# Side-chain swaps in a minibinder against ErpA

The target was the iron-sulfur cluster insertion protein ErpA from Clostridiaceae, or possibly one domain of it. Its site was a largely hydrophobic patch made of a short helical stretch, a neighboring strand and several loops, including the N-terminus.

Target sequence: MDFIKISDLAYDEFKKFLTENKITYPAIRIYLEGMSCHGPCFNISADSKTENDLIQRVKDIDFIVNKDLFIQFSGFIFLCGSENGLGGFTIEPVFKPDIPSNCGSCHGCEN

Starting minibinder, 75 residues: SEERRKAIVNALKELVKKNFRNHPAYDTIMEMLDELAESPSEEVAYLLRENLKYHSKRAGISFKEFEELLDILMN

The predicted pose of the binder on its target:
């Protein structure tokens, strides 16, 4: 079951990053770091698969994500700095939920 | 039972085309349906049900017809 979209360029840059930082964990988790007025913010961490996770192997890297995140966001687009123009890796959801006109506040400072 | 599974998947595809044609989750939902047409999977069927339920609710689309076909598919 595929939930991540990643180019060969983004994969190569990310693999290089993991190697240079000596990251050898079993898998790379995509998780929701918080919600902002501009939408969801996703990040990655080294983690292990649980029964509530989906797993997808991309060449030599296992990615994991909580099933509920996949249900809510319909997949994830992983970009490197040259693809996003931002100098680092970004993750964007395939489905961006509507942000209420009165979202309770920008949760980025509290979560 | 393969013939039955493919017929139900095709019926689900038609409902998805009718209700979700321009929805951002359309391709993801269709990919899950394609996978179920090729091979039975309880996990993929669960994810499909939950995706359709979630997105139907948010789009104001009735989940009842989807649920009926999904119940037949899973039994």
């Amino acid at each position: 079951m595929d939930f991540i979209k990643i180019s060969d360029l983004a994969y190569d840059e990310f693999k290089k990053f993991l190697t240079e930082n000596k990251i050898t964990y079993p898998a790379i988790r995509i998780y929701l770091e918080g919600m902002s007025c501009h939408g969801p913010c996703f990040n990655i961490s080294a983690d292990s698969k649980t029964e509530n996770d989906l797993i997808q192997r991309v060449k030599d890297i296992d990615f994991i994500v909580n099933k509920d995140l996949f249900i809510q966001f319909s997949g994830f687009i992983f970009l490197c700095g040259s693809e996003n123009g931002l100098g680092g890796f970004t993750i964007e959801p395939v489905f961006k939920p509507d942000i209420p006109s009165n979202c309770g506040s920008c949760h980025g400072c509290e979560n | 039972s393969e013939e039955r599974r493919k017929a139900i998947v095709n019926a689900l595809k038609e409902l998805v085309k009718k209700n979700f044609r321009n929805h951002p989750a359309y391709d993801t939902i269709m990919e899950m349906l394609d996978e179920l047409a090729e091979s039975p999977s309880e996990e993929v069927a669960y994810l499909l049900r939950e995706n359709l339920k979630y997105h139907s609710k948010r789009a104001g689309i009735s989940f009842k017809e989807f649920e009926e076909l999904l119940d037949i598919l899973m039994n």

All structures were predicted, and each effect described here came from a computed assessment of the interface rather than a measurement.

At the start, binder helix 3 supplied E43, L47, E50, Y54 and H55, which lay against target L54, K67, I71, Q72, S74 and F95. From helix 2, T28 touched target F70 and hydrogen-bonded to the backbone of S74, while M32 met target M1 and F70. Binder loop residues H23 and P24 rested on target F95. Each step applied one or two swaps to the incumbent, the best design up to that point.

## Step 1: L47W

Binder L47, in helix 3, sat against target L54, K67 and I71 and was swapped for tryptophan. In the L47W variant, predicted binding was far weaker than in the starting design, which remained the incumbent. The binder could no longer be placed reliably on the target, perhaps because the indole was too bulky for this space.

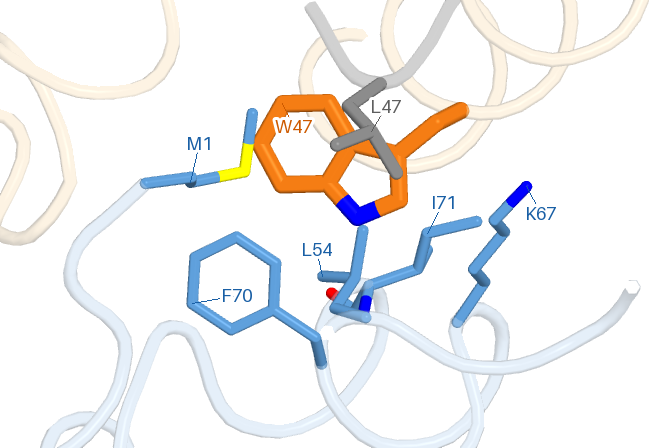
L47W is shown near target L54, K67 and I71, with the old side chain gray, the new one orange and target residues blue. In every panel, a dashed line is a polar contact in that particular model; only those that persist from model to model count as bonds in the text.

## Step 2: M32G+L70F

Binder M32, in helix 2, lay on target M1 and F70, while binder L70, in helix 4, had no lasting target contact. With M32G+L70F introduced, the predicted verdict for binding was a large improvement, and this variant became the incumbent.

G32 only grazed target M1, and the new phenylalanine made no lasting contact either. Elsewhere, binder E31 gained a salt bridge to target K5, binder L48 met target M1, and binder N51 hydrogen-bonded to the backbone of target I71. Removing the methionine may have let the helices settle closer to the target, but neither swap was tested alone.

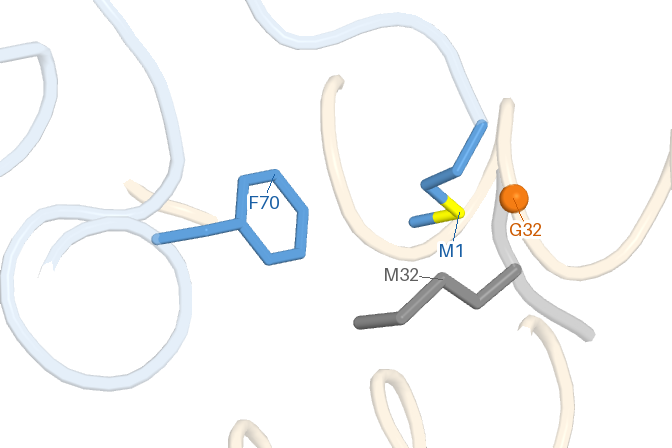
M32G is shown beside target M1 and F70.

## Step 3: E35F

Binder E35, in helix 2, only brushed target M1 and D2 and was replaced with phenylalanine. The computed effect of E35F on binding was strongly detrimental, and the swap was dropped. F35 found no stable partner, and binder H55 lost its hydrogen bond to the backbone of target I71. A polar side chain may suit the target's N-terminus better, though such light contacts hardly explained so large a change.

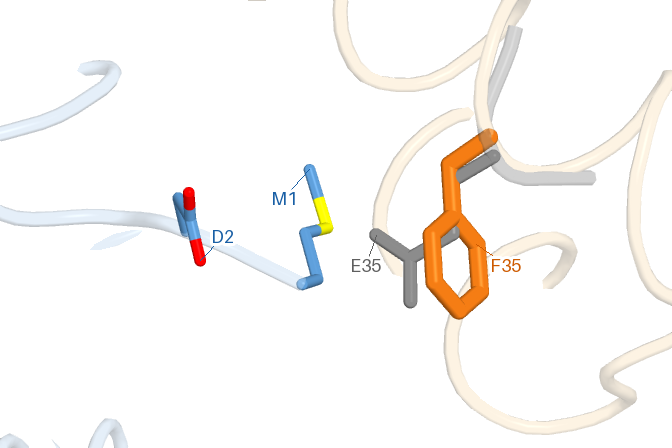
E35F is shown beside target M1 and D2.

## Step 4: E35M+Y54P

Binder E35, at the fringe of target M1 and D2, became methionine. Binder Y54, which leaned from helix 3 onto target I71 and Q72, became proline. In the E35M+Y54P variant, the modelled association was far weaker than in the incumbent, which was kept. No dependable binding arrangement emerged. Proline lacks a backbone NH and could have distorted helix 3, although losing the glutamate may also have contributed.

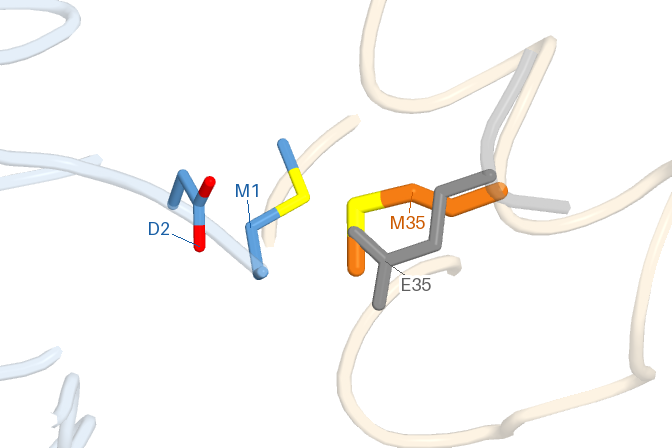
E35M is shown near target M1 and D2, with the variant laid onto the earlier design's pose.

## Step 5: E43H

Binder E43, in helix 3, touched target L54 and formed a salt bridge with target K67. When histidine was introduced there, the predicted verdict was severe impairment, so the incumbent stayed. The variant's position on the target was uncertain. Histidine is mostly uncharged at neutral pH and probably could not replace a carboxylate as the lysine's partner.

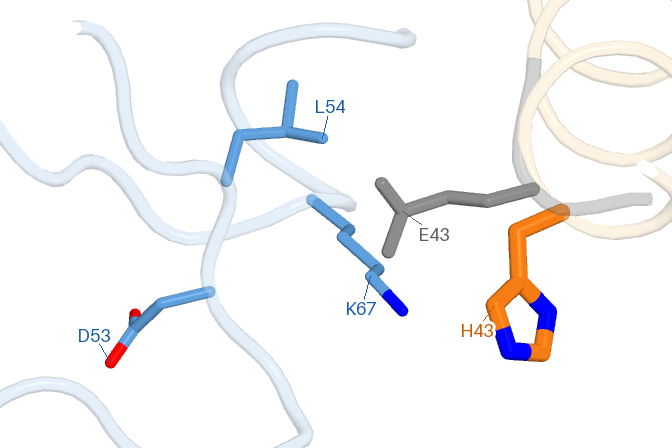
E43H is shown near target D53, L54 and K67, with the variant superimposed on the earlier design's pose.

## Step 6: E43D+L47T

This step shortened binder E43, the partner of target L54 and K67, to aspartate. It also put threonine in place of binder L47, which by then touched target M1, L54, K67 and F70. The effect on predicted binding was detrimental, and neither swap was kept.

D43 preserved the salt bridge but no longer reached target L54, while T47 held target M1, L54 and F70 but not K67. Contacts shifted farther away too, with binder Y54 leaving target I71 and meeting F95. The shorter side chains may have filled the hydrophobic patch less well.

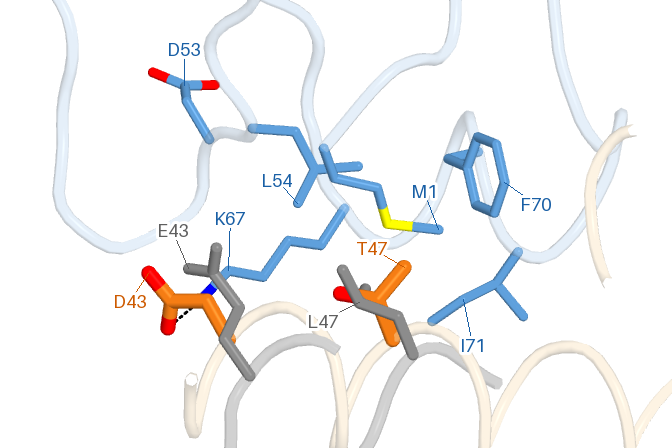
E43D+L47T is shown with target M1, L54, K67 and F70.

## Step 7: H55G

Binder H55, in helix 3, hydrogen-bonded to target S74 and the backbone of I71 and Q72, and rested on target F95. It was swapped for glycine. In the H55G variant, binding was predicted to be far weaker than in the incumbent, which stood.

G55 had no persistent contact. Binder T28 also lost its hold on target S74, and binder E31 its salt bridge, although binder R58 reached target F95. The imidazole probably anchored this region, and glycine may also have loosened the helix.

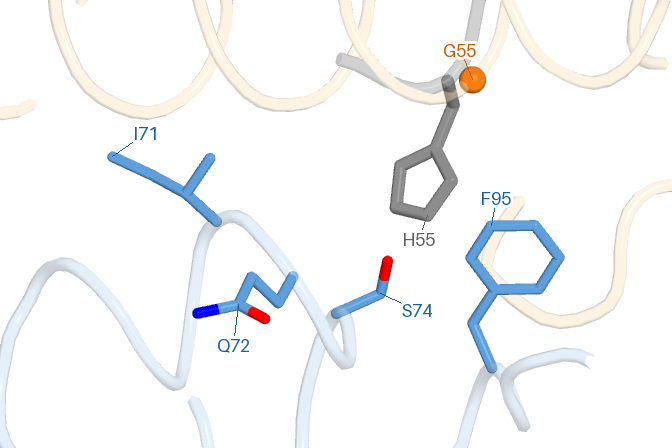
H55G is shown with target I71, Q72, S74 and F95.

## Step 8: L47Y+N51R

Binder L47 lay against target M1, L54, K67 and F70. One turn along helix 3, N51 hydrogen-bonded to target S74 and the backbone of I71. With L47Y+N51R introduced, the computed verdict for binding was impairment, and the pair was discarded.

Y47 added target I71 to the leucine's contacts, and R51 lay across target F70, I71 and S74, still bonding to the serine. Binder E43 gained target M1 but lost L54, and binder T28 lost target F70 and its bond to the S74 backbone. The larger residues may have gained contacts by displacing their neighbors.

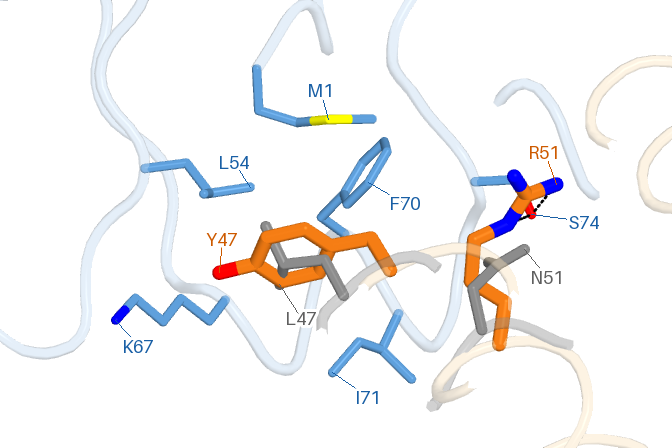
L47Y+N51R is shown with target M1, L54, K67, F70, I71 and S74.

## Step 9: I29M+N51Q

Binder I29, a helix 2 residue without regular target contact, became methionine. Binder N51, bonded to target I71 and S74, became glutamine. The modelled effect on binding was unfavorable, leaving the incumbent in place.

M29 likewise stayed off the target, and Q51 kept only the bond to target S74. Binder E43 lost target L54, binder L47 lost target F70, and binder H55 lost its bond to the target Q72 backbone. The longer amide may have fitted poorly, though M29 could also have altered the binder's own packing.

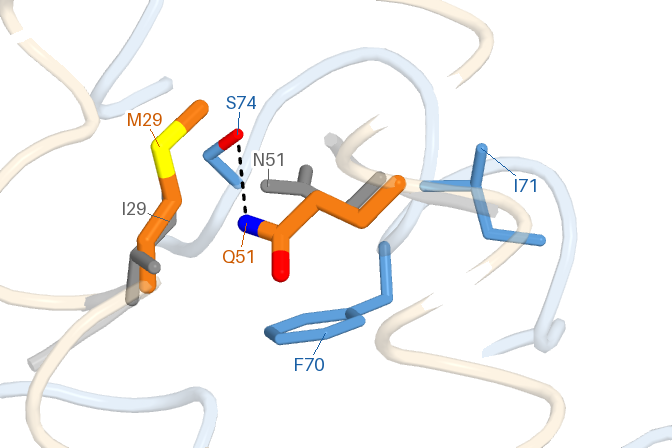
I29M+N51Q is shown with target F70, I71 and S74.

## Step 10: E43D+E50R

Binder E43, next to target L54 and K67, became aspartate, and binder E50, which touched target I71 from helix 3, became arginine. In the E43D+E50R variant, expected binding was far weaker than in the incumbent, and both swaps were dropped. The prediction gave no trustworthy placement. Since aspartate had kept the salt bridge in step 6, a positive charge in the vicinity of target K67 was a plausible further burden, but E50R was not isolated.

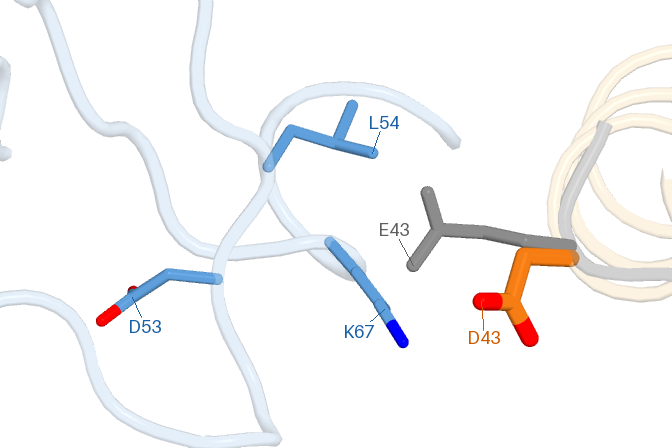
E43D is shown near target D53, L54 and K67, with the variant overlaid on the earlier design's pose.

## Step 11: N51M

Binder N51, with its hydrogen bonds to target S74 and the I71 backbone, was swapped for methionine. With N51M introduced, the predicted verdict for binding was improvement, and the swap joined M32G+L70F in the incumbent.

M51 nestled against target F70, I71 and S74. Binder E35 gained contact with target M1, while binder E31 lost its salt bridge and binder H55 its bond to the target Q72 backbone. A flexible, nonpolar side chain apparently covered this hydrophobic surface well enough to outweigh the lost polar bonds. Arginine had reached the same residues in step 8, but with a charge and alongside a second swap.

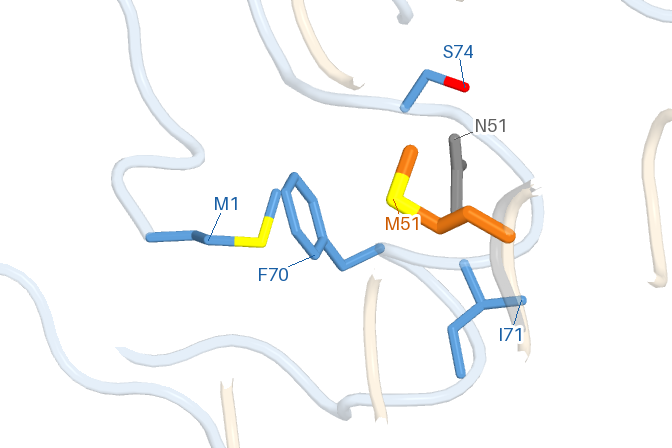
N51M is shown with target M1, F70, I71 and S74.

## Step 12: E50L+Y54M

Binder E50, on target I71, became leucine, and binder Y54, on target I71 and Q72, became methionine. The effect of E50L+Y54M on computed binding was detrimental, so the incumbent was retained.

Both new residues kept the old partners, and binder R58 met target F95. However, binder E35, E43 and L47 lost their packing against target M1, L54 and F70, respectively. The binder may have tilted away from that end of the site, with either swap possibly responsible.

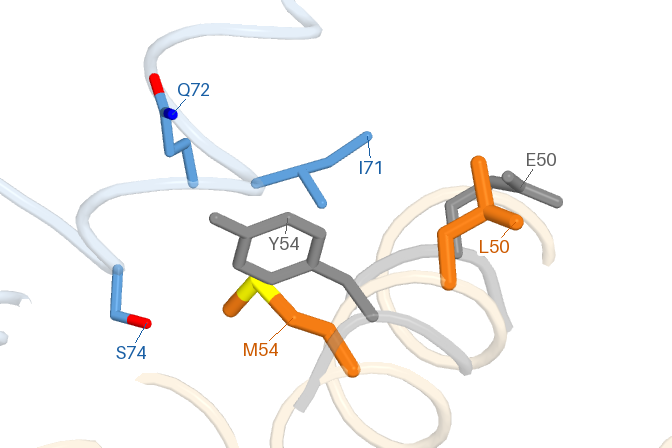
E50L+Y54M is shown with target I71, Q72 and S74.

## Step 13: P24Y

Binder P24, in the loop resting on target F95, was replaced with tyrosine. In the P24Y variant, the predicted hold on the target was weaker than in the incumbent, and the swap was not kept. Y24 still touched target F95, so the contacts did not explain the result. Proline's rigidity may have helped shape the loop.

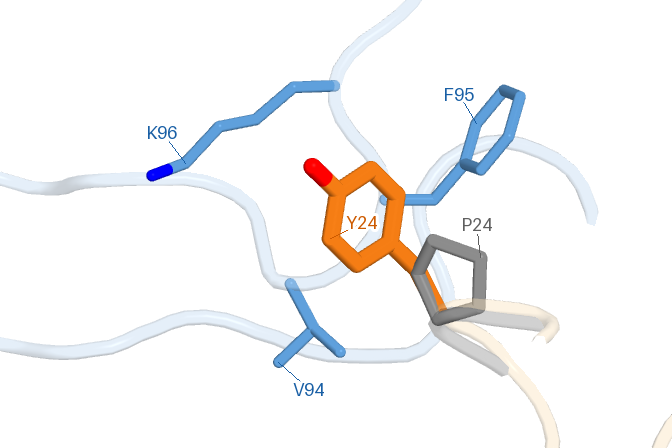
P24Y is shown with target V94, F95 and K96.

## Step 14: A25Y

Binder A25, in helix 2, made only glancing contact with target S74. When tyrosine was introduced, the modelled verdict for binding was essentially no change, and the incumbent stayed. Y25 reached target F95, and binder R58 formed a salt bridge with target D98. Meanwhile binder H23 lost target F95, and binder H55 lost its bond to the target I71 backbone. The gains and losses seemingly cancelled.

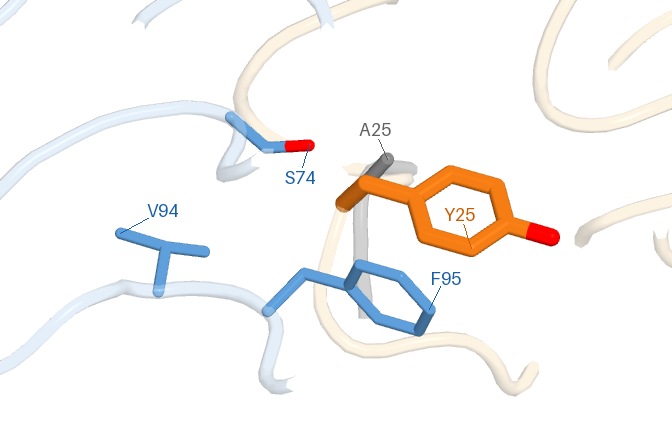
A25Y is shown with target S74, V94 and F95.

## Step 15: L47N+E50L

Binder L47, by then surrounded by target M1, L54, K67, F70 and I71, became asparagine. Binder E50, on target I71, became leucine. The predicted effect on binding was strongly detrimental, and the pair was rejected.

N47 only skimmed the patch, while L50 stayed on target I71. Binder E43 lost target L54, and binder M51 lost target S74. A small polar amide in a hydrophobic spot was the likely problem, although E50L had also been part of the unfavorable pair in step 12.

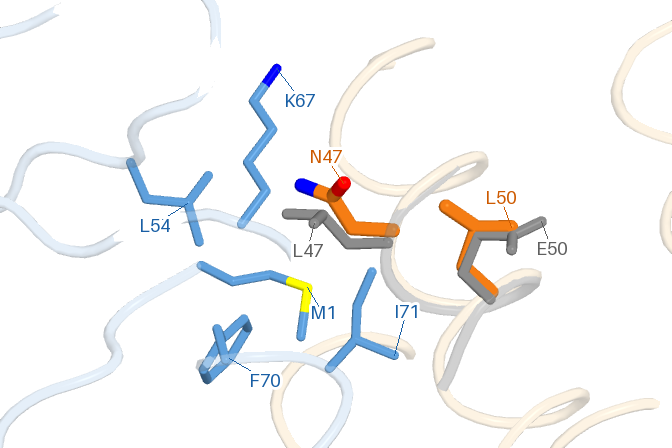
L47N+E50L is shown with target M1, L54, K67, F70 and I71.

## Step 16: Y54F

Binder Y54, lying on target I71 and Q72, was swapped for phenylalanine. In the Y54F variant, computed binding was about as strong as in the incumbent, which was kept. F54 touched the same residues, suggesting that the ring supplied the contact and the hydroxyl added little.

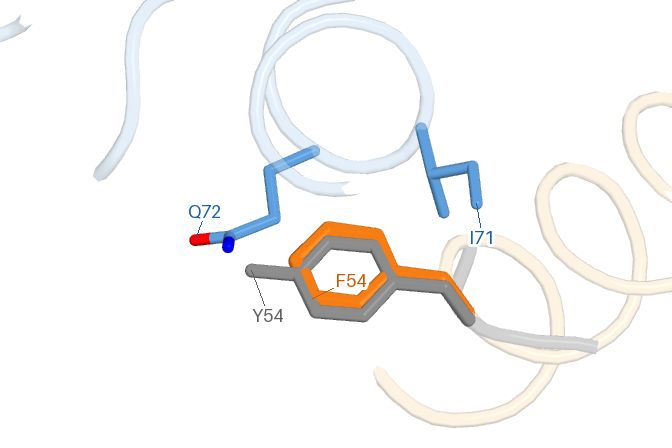
Y54F is shown with target I71 and Q72.

## The resulting design: M32G+N51M+L70F

The best design overall carried M32G+L70F from step 2 and N51M from step 11. It was predicted to bind far better than the start, and its interface was modelled with confidence.

Final sequence: SEERRKAIVNALKELVKKNFRNHPAYDTIMEGLDELAESPSEEVAYLLREMLKYHSKRAGISFKEFEELFDILMN

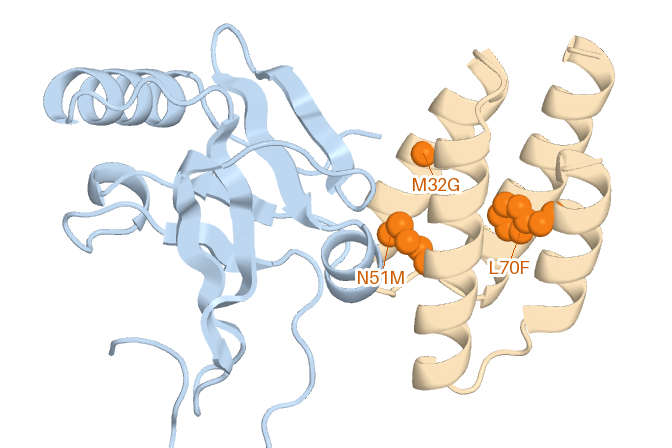
The whole final complex is shown with the target pale blue, the binder pale orange and the side chains that differ from the start as orange spheres.

## What ErpA wanted from a binder

The predictions favored medium-sized nonpolar side chains in the middle of binder helix 3: leucine at 47, facing target M1, L54, K67, F70 and I71, and methionine at 51, over target F70, I71 and S74. Around them, they favored glutamate at 43 to pair with target K67, histidine at 55 to link target S74, F95 and the I71 backbone, and either tyrosine or phenylalanine at 54 against target I71 and Q72.

Outside that helix, the preferred binder kept H23 and P24 on target F95, T28 on target F70 and S74, and E35 hydrogen-bonded to the backbone of target M1, a residue also touched by binder V44 and L48. Glycine at binder position 32 and phenylalanine at 70 were supported only as a pair.

The predictions argued against tryptophan at binder position 47, histidine at 43, glycine at 55, and the aromatic residues tried at 24 and 35. Variants with tyrosine or small polar residues at 47, proline or methionine at 54, or a replacement for E50 also fared worse, though each carried a second swap. Extra bulk or new contacts were no guarantee of better predicted binding, particularly when existing contacts were lost in exchange.